The surface covered by this antibody Fv ran along the first helix of an HTH cro/C1-type domain-containing protein, over the following loop and onto neighbouring helices, mixing hydrophobic and charged side chains.

Target sequence: MMNIIIQRAIDIAGSQKKLADLCGVAQPTVWRWLHGGGIDARYVMKIVSATNGKLKPADIRPDLAQLLEANNTVA

Starting Fv: VH: EVQLVESGGGLVQPGGSLRLSCATSGFTISDYAMSWVRQPPGKALEWLGFIGNKDEFGTTEYSASVKGRFSISRDNSQSILYLQMNTLRAEDSATYYCARSRVDVDINAYWGQGTSVTVSS VL: DIVMTQSPSSLAVSAGEKVTMSCKSSQSLGEDKYAYLAIAWYQQKPGQSPKLLIYWLSDRYSGVPDRFTGSGSGTDFTLTINGVQAEDLAVYYCKQAYGRSTFGGGTKLELK

Predicted structure:
């Protein structure tokens, strides 16, 4: 099952590899995020930054939305 | 500049086969998902299927209407996308477009001009 | 398979008017609560290939005037043209791109 928010992040970054580079991870990690793997909370703000704030913390980890939004409103 | 040019259309009898080509330039064909879409004269667009980019290992998906009869492939070295159409029927008569995605999701950012296929006795 | 139903099938308006057209999916697009974001709109002018107008529900593609806006949620999606111009004469197609893509049947825009 594809993760739509990660699909959008890949679209903004230009490729899985480009998103991975911006987040400081290997491209297979982005592939796993896209294909239903969990997204470790430490990467949420890196993904927000990689999308220039187009995506919000709560889009990426809605289960942590209250905590993530209290810490940062970069978007 | 990104260009897509379809060719190989024509008149074919029912039950026949036809292979369409989509010549591409201005991009590396394996970096993008690519799709085939058809349009019968005066009718709506119909998605036929796509082939994923290299990051998705070239996985194909097809609409129910053509699955089992049509196949999508590409030749990365020649920068050509193909649509192999087998067991053609009159309802397959249409203009056939190839399209390139933005990246790997099927959002069709670039389109060719189309090639006409007529299936008739 | 998900059916995308567009309405109206055609409409005629005067230049400068606001136009709203509808696209509805037969069911929820998927299990992901953000699946509805995978909506795109295409414009096809007479004798031309389709071209992308809107993607990710509401983002305008490069070069698309801001009079075009996309919106929606759930199963209900809308394309709005605020101040129709003569060059907007076309058929408009919505498309869902979640999983196996499907186009709507189109809305033909005519000018009076």
């Amino acid at each position: 099952m594809m993760n739509i928010i990660i699909q959008r992040a890949i679209d903004i970054a230009g490729s899985q590899k480009k998103l991975a580079d911006l987040c400081g991870v290997a491209q297979p990690t982005v592939w796993r995020w896209l294909h239903g793997g969990g997204i470790d909370a430490r990467y949420v703000m890196k993904i927000v930054s990689a999308t220039n704030g187009k995506l919000k913390p709560a889009d990426i980890r809605p289960d942590l939305a209250q905590l993530l939004e209290a810490n940062n409103t970069v978007a | 500049e990104v260009q897509l040019v379809e060719s190989g259309g024509g008149l074919v009898q029912p039950g026949g086969s036809l292979r369409l080509s989509c010549a591409t330039s201005g991009f590396t064909i394996s970096d993008y998902a690519m799709s085939w879409v058809r349009q019968p004269p005066g009718k709506a667009l119909e998605w036929l299927g796509f082939i994923g980019n290299k990051d998705e290992f070239g996985t194909t998906e097809y609409s129910a209407s053509v699955k089992g009869r049509f196949s999508i492939s590409r030749d990365n070295s020649q920068s050509i996308l193909y649509l192999q159409m087998n067991t053609l029927r009159a309802e397959d008569s249409a203009t056939y477009y190839c399209a390139r995605s933005r990246v790997d999701v099927d959002i069709n950012a670039y389109w060719g001009q189309g090639t006409s296929v007529t299936v008739s006795s | 398979d998900i059916v995308m139903t567009q309405s109206p099938s055609s409409l005629a308006v005067s230049a400068g008017e606001k136009v709203t057209m509808s696209c509805k999916s037969s069911q929820s697009l998927g299990e992901d609560k953000y699946a509805y974001l995978a909506i795109a709109w295409y414009q096809q002018k007479p004798g031309q290939s389709p071209k992308l107008l809107i993607y990710w529900l509401s983002d305008r593609y490069s070069g698309v005037p801001d009079r075009f806006t996309g919106s929606g949620s759930g199963t209900d999606f809308t394309l709005t043209i605020n101040g129709v111009q003569a060059e907007d004469l076309a058929v408009y197609y919505c498309k869902q791109a979640y999983g196996r893509s499907t186009f709507g049947g189109g809305t033909k825009l005519e000018l009076k």

All structures and binding effects here were inferred by computation, and none was observed experimentally. Binder residues carry VH or VL and are numbered sequentially along each chain; all others belong to the target. Each trial modified the incumbent, the best design up to that point.

Trial 1 combined VH D104L, VH V105E and VL Y34T. In CDR-H3, VH D104 had grazed I10, Q16 and L34, and VH V105 had rested on Q7; in CDR-L1, VL Y34 had covered I5 and target D59. Predicted affinity fell sharply. No reliable pose emerged, and the three replacements could not be judged separately.

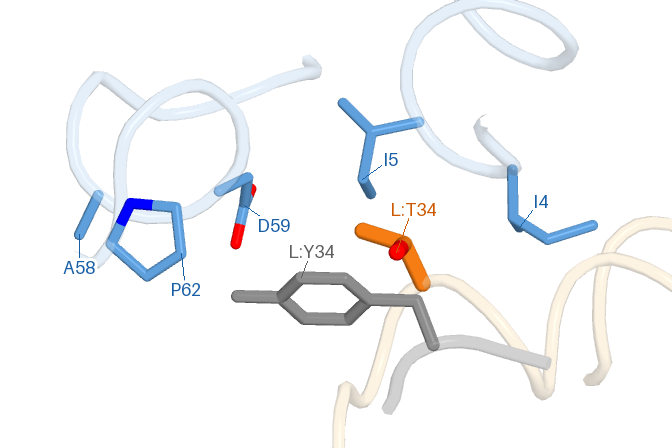
VL Y34T near target I4, I5 and D59, overlaid on the earlier pose, with the old side chain gray, the new one orange and target residues blue. These views use one predicted model apiece and draw its polar contacts as dashes; the description keeps to bonds found in a majority of the models.

Trial 2 made VL Y55W at a framework position that had only brushed D11. This was predicted to be very harmful. The complex could not be modelled with confidence, a result that so marginal a contact did not explain.

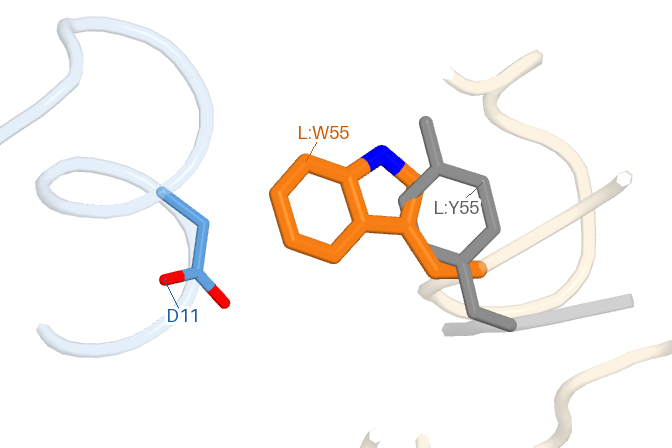
VL Y55W beside target D11.

Trial 3 lengthened a CDR-H2 acid that lay against Q16, through VH D55E. Predicted binding was improved, and the variant became the incumbent. The glutamate packed against S15 and Q16 and hydrogen-bonded to the backbone of Q16 and K17, although VL Y98 lost contact with M1. The extra methylene probably let the carboxylate reach the exposed amides at the start of a helix, a favourable site for negative charge.

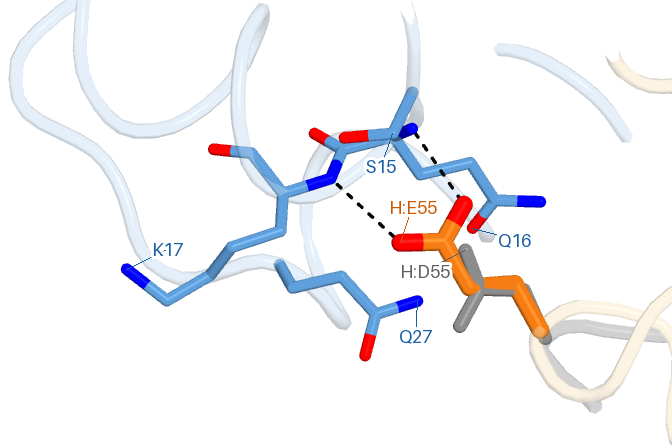
VH D55E with target S15, Q16, K17 and Q27.

Trial 4 introduced VL W56D in CDR-L2, where tryptophan had spanned I4, Q7, R8 and D11 and hydrogen-bonded to D11. The replacement was predicted to weaken binding greatly, and no dependable pose remained. Aspartate presumably gave up the broad ring surface while bringing a like charge near D11.

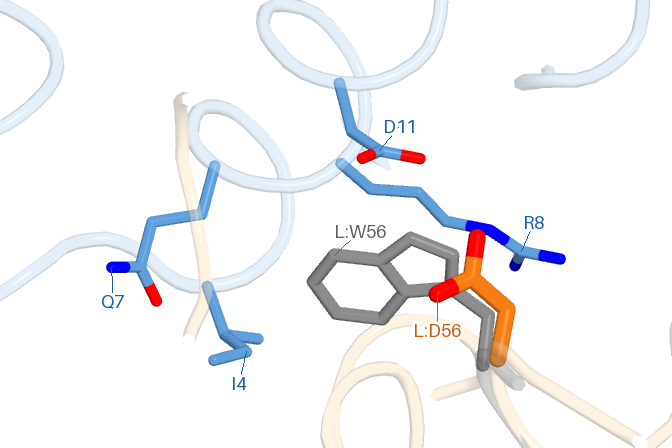
VL W56D with target I4, Q7, R8 and D11, overlaid on the earlier pose.

Trial 5 joined VH F57L, VH V103A and VL Y98E. The original residues had touched W31, the D11 and G14 patch, and I4, respectively. Predicted binding was severely reduced, with no convincing placement of the Fv. Each replacement removed nonpolar surface, but their individual costs were unresolved.

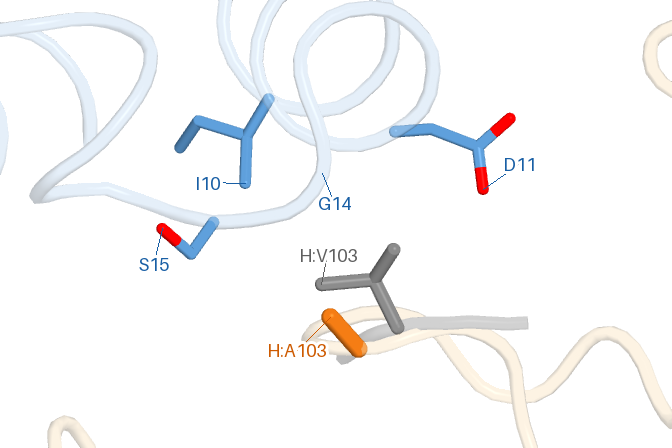
VH V103A near target I10, D11, G14 and S15, overlaid on the earlier pose.

In trial 6, VH V105I enlarged a valine that now only skimmed Q7 and D11. Predicted affinity rose, so this replacement was carried forward too. Isoleucine settled against Q7 and VH D104 gained a hydrogen bond to the same residue, while VL W56 lost contact with I4. The added carbon likely filled a small gap beside the helix.

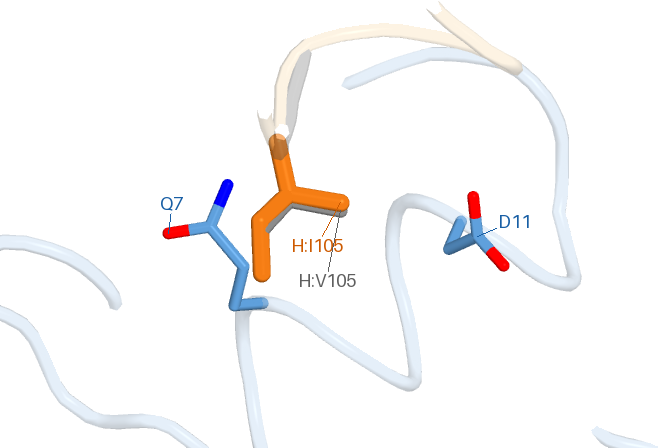
VH V105I beside target Q7 and D11.

Trial 7 tested VL D59T, at a CDR-L2 aspartate that had formed salt bridges with R8 and K54. It was predicted to diminish binding drastically, and the pose became uncertain. A neutral threonine could not pair with those positive charges, which was the probable cause.

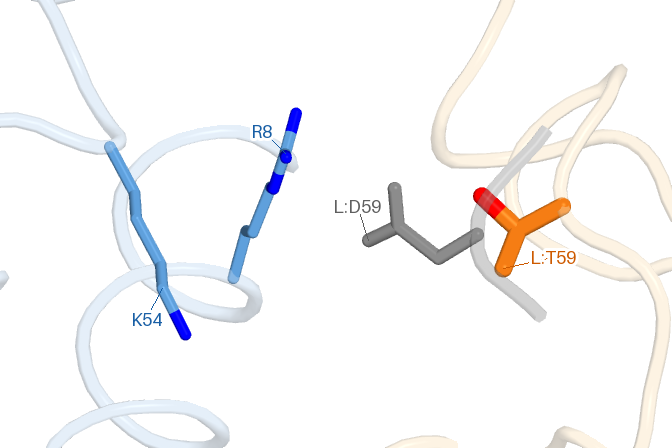
VL D59T with target R8 and K54.

Trial 8 brought together VH E55D, VL L37I and VL W56F. VH E55 had contacted S15, Q16, Q27 and the K17 backbone, VL L37 had lightly touched I4, I5 and R8, and VL W56 had lain across Q7, R8 and D11. The set was predicted to be strongly harmful and gave no trustworthy pose. It undid the gain of trial 3 and removed the indole donor to D11, and either might have contributed.

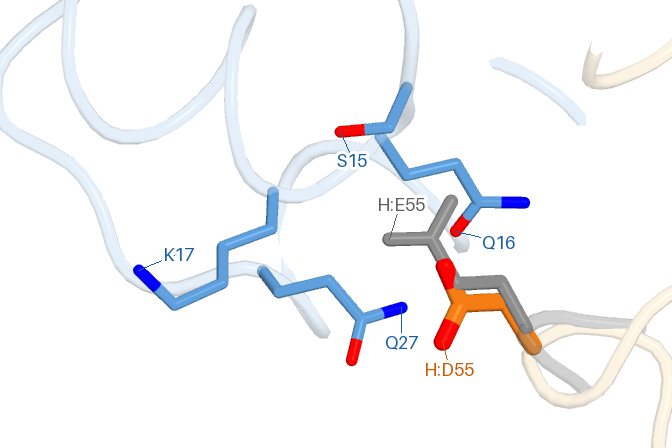
VH E55D with target S15, Q16, K17 and Q27, overlaid on the earlier pose.

In trial 9, VL Y34G removed the side chain covering I4, I5 and target D59. Predicted affinity dropped steeply, and no binding mode was well defined. Glycine probably left that patch bare and may also have loosened CDR-L1.

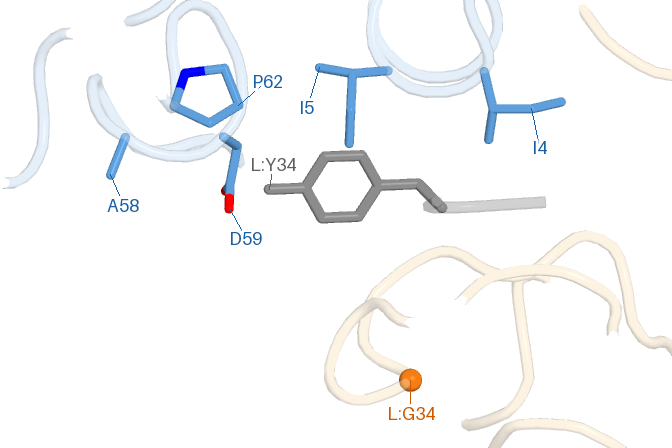
VL Y34G near target I4, I5, D59 and P62, overlaid on the earlier pose.

Trial 10 returned to the partner of R8 and K54 with VL D59Q. Predicted binding was greatly reduced, again without a credible pose. Glutamine can form hydrogen bonds but is uncharged, so polarity alone appeared insufficient here.

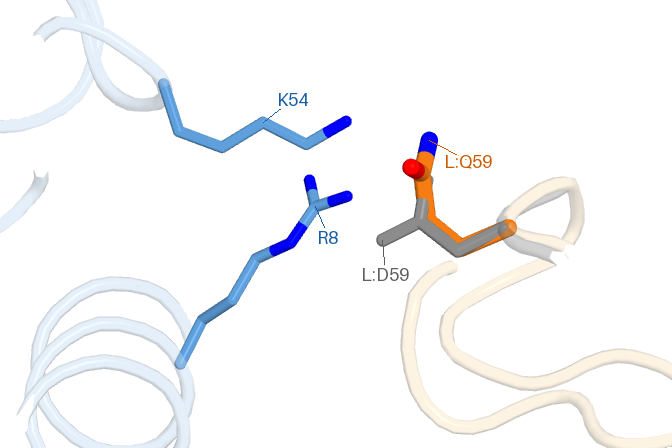
VL D59Q with target R8 and K54, overlaid on the earlier pose.

Trial 11 comprised VL D32N, VL A35T and VL Y55W. VL D32 had packed against I4 and hydrogen-bonded to its backbone, while VL A35 and VL Y55 had been just within reach of I4 and D11, respectively. The combination was predicted to weaken binding. VL T35 hydrogen-bonded to target D59, VL W55 met D11, and other VL residues gained contacts with I4 and K54. However, VL N32 held no stable contact, and the VH D104 bond to Q7 disappeared, as did VL contacts with M1 and P62. Those losses may have outweighed the gains. Unlike in trial 2, VL W55 was accommodated, so its effect seemed to depend on context.

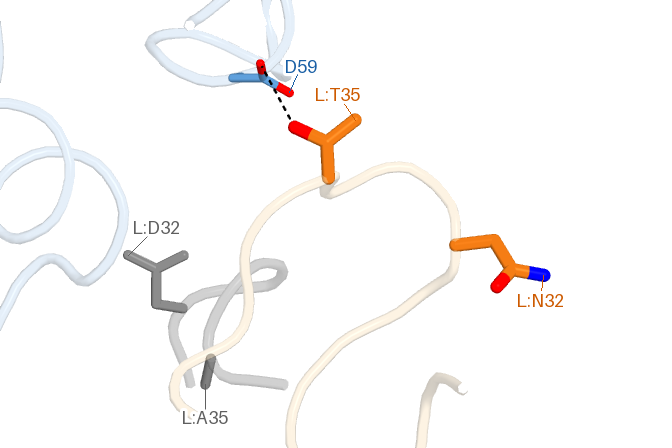
VL D32N and VL A35T with target D59, the old binder overlaid on the new pose.

Trial 12 made VH D104Y, VL Y34M and VL W56K, replacing the hydrogen-bond partner of Q7, the ring over I4, I5 and target D59, and the ring over Q7, R8 and D11. Predicted affinity plunged, and the Fv had no clear placement. Losing both VL aromatics was a plausible cause, though the three effects were confounded.

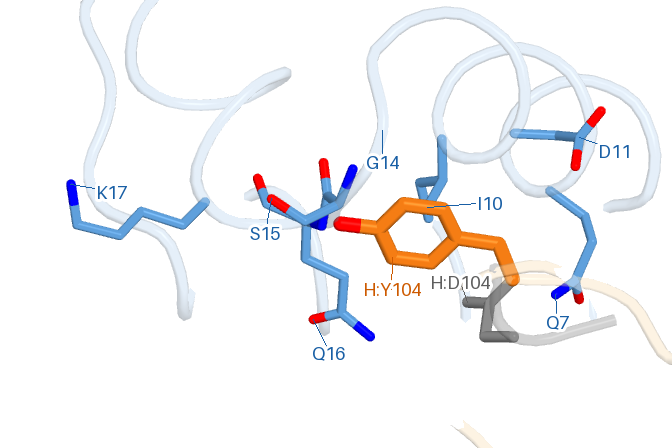
VH D104Y near target Q7, I10, D11 and Q16, overlaid on the earlier pose.

Trial 13 changed that tryptophan over Q7, R8 and D11 on its own, with VL W56S. This was predicted to diminish binding severely and left no reliable pose. Since serine is neutral, charge repulsion was unlikely to be the whole explanation for trial 4; the indole itself seemed to matter.

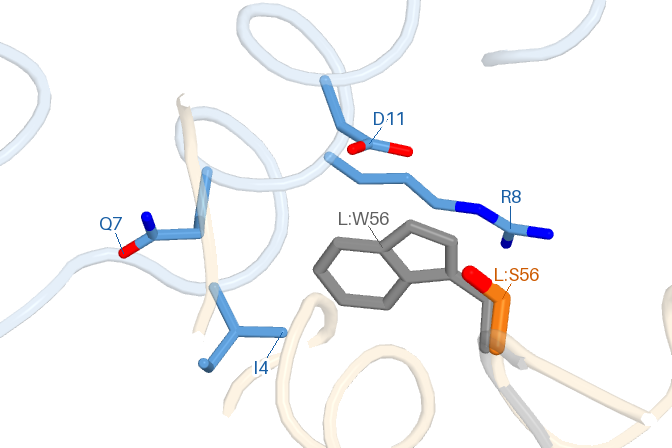
VL W56S with target I4, Q7, R8 and D11, overlaid on the earlier pose.

Trial 14 enlarged the ring on I4, I5 and target D59 through VL Y34W. The replacement was predicted to be highly harmful. Tryptophan still touched I4 and I5 but no longer target D59, and the pose shifted, costing VH E55 its packing with S15 and VH R102 its packing with D11. Together with trial 9, this suggested a site fitted to tyrosine's size and shape.

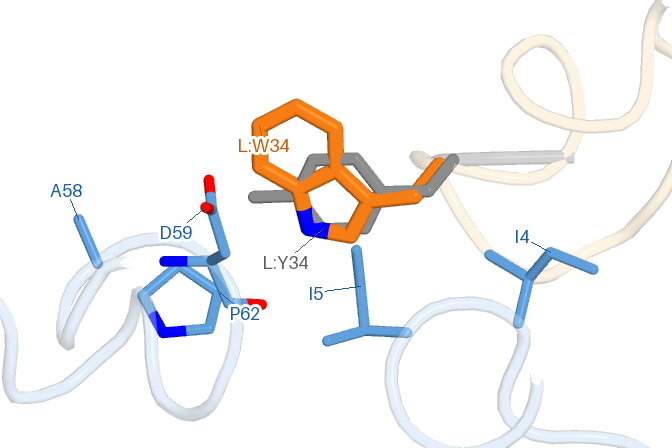
VL Y34W near target I4, I5, D59 and P62.

Trial 15 applied VH R102L to the CDR-H3 arginine that lay against D11 in a salt bridge. Predicted binding was much reduced, and no pose was dependable. Leucine likely left the D11 carboxylate without a countercharge.

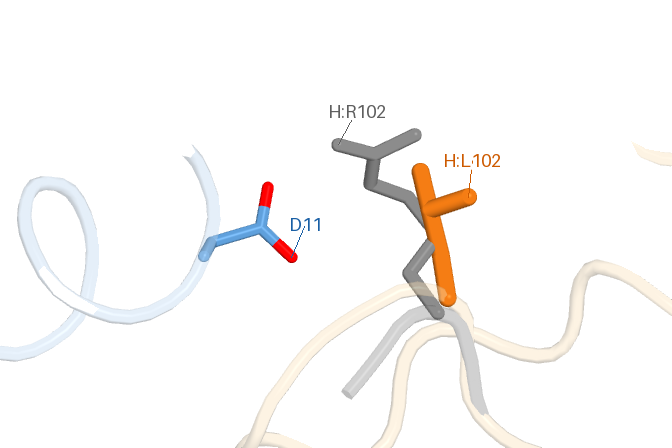
VH R102L beside target D11, overlaid on the earlier pose.

Trial 16 combined VH D104S, VL D32H and VL Y98V. VH D104 had hydrogen-bonded to Q7, VL D32 had engaged I4 and its backbone, and VL Y98, in CDR-L3, had also touched I4. The set was predicted to strengthen binding and became the incumbent. VL H32 packed against N3 and I4, VH S104 merely grazed Q7 and I10, and VL V98 made no lasting contact. VL W56 regained I4, while VL Y34 lost it and VL K33 left P62. Repacking around I4 may have helped, but no single replacement could be credited.

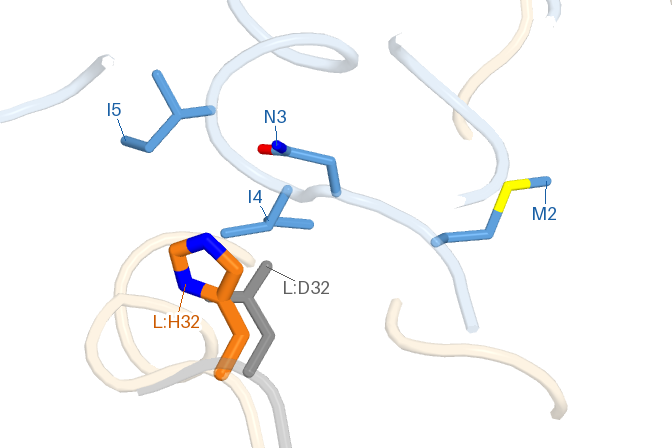
VL D32H with target M2, N3, I4 and I5.

Trial 17 introduced VH V103Y, VH I105R and VL D59E, at residues that had contacted D11 and G14, Q7, and R8 and K54, respectively. Predicted affinity fell a long way. VH Y103 and VL E59 kept the same partners, salt bridges included, whereas VH R105 touched M2 instead of Q7. That lost packing was a possible cause, but the contacts hardly explained so large a drop.

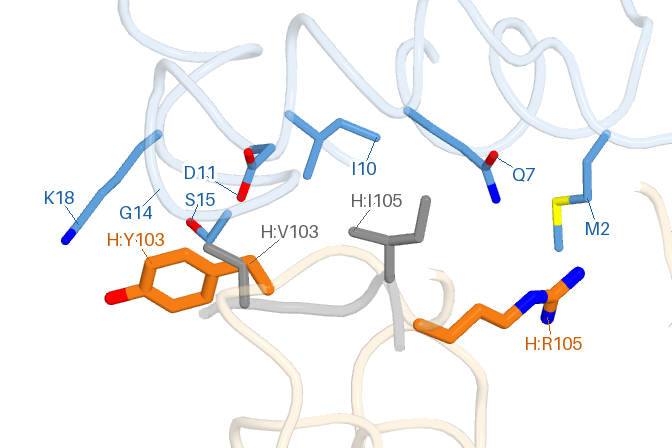
VH V103Y and VH I105R near target M2, Q7, D11 and G14.

The best design overall came from trial 16 and carried VH D55E, VH D104S, VH V105I, VL D32H and VL Y98V. Its interface was modelled with confidence, and its predicted binding was far better than that of the starting Fv.

Final Fv: VH: EVQLVESGGGLVQPGGSLRLSCATSGFTISDYAMSWVRQPPGKALEWLGFIGNKEEFGTTEYSASVKGRFSISRDNSQSILYLQMNTLRAEDSATYYCARSRVSIDINAYWGQGTSVTVSS VL: DIVMTQSPSSLAVSAGEKVTMSCKSSQSLGEHKYAYLAIAWYQQKPGQSPKLLIYWLSDRYSGVPDRFTGSGSGTDFTLTINGVQAEDLAVYYCKQAVGRSTFGGGTKLELK

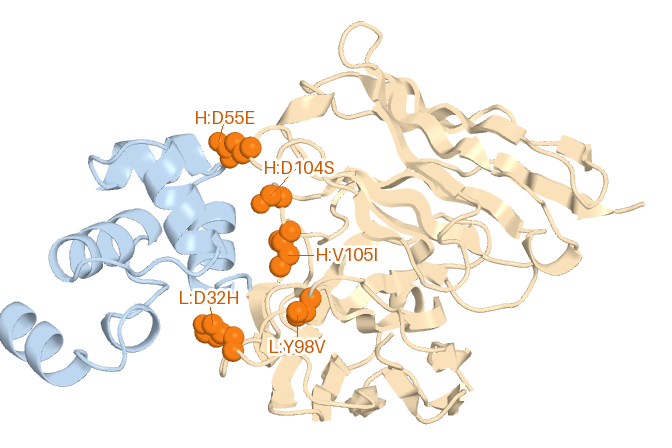
The final complex, with the target pale blue, the binder pale orange and side chains differing from the start as orange spheres.

For this target, the predictions favoured tryptophan at VL 56 across the first helix, arginine at VH 102 against D11, an acid at VL 59 facing R8 and K54, and tyrosine at VL 34 over I5 and target D59. They also preferred glutamate at VH 55 to reach the Q16 and K17 backbone, and isoleucine at VH 105 against Q7. Histidine at VL 32, serine at VH 104 and valine at VL 98 were supported only as a group. VH F57 on W31, VH V103 on D11 and G14, and VH E56 bonding to Q16 and H35 remained in the interface but were never tested alone. The predictions argued against neutralising either salt-bridging residue, shrinking VL W56, removing or enlarging the VL Y34 ring, and placing tryptophan at VL 55.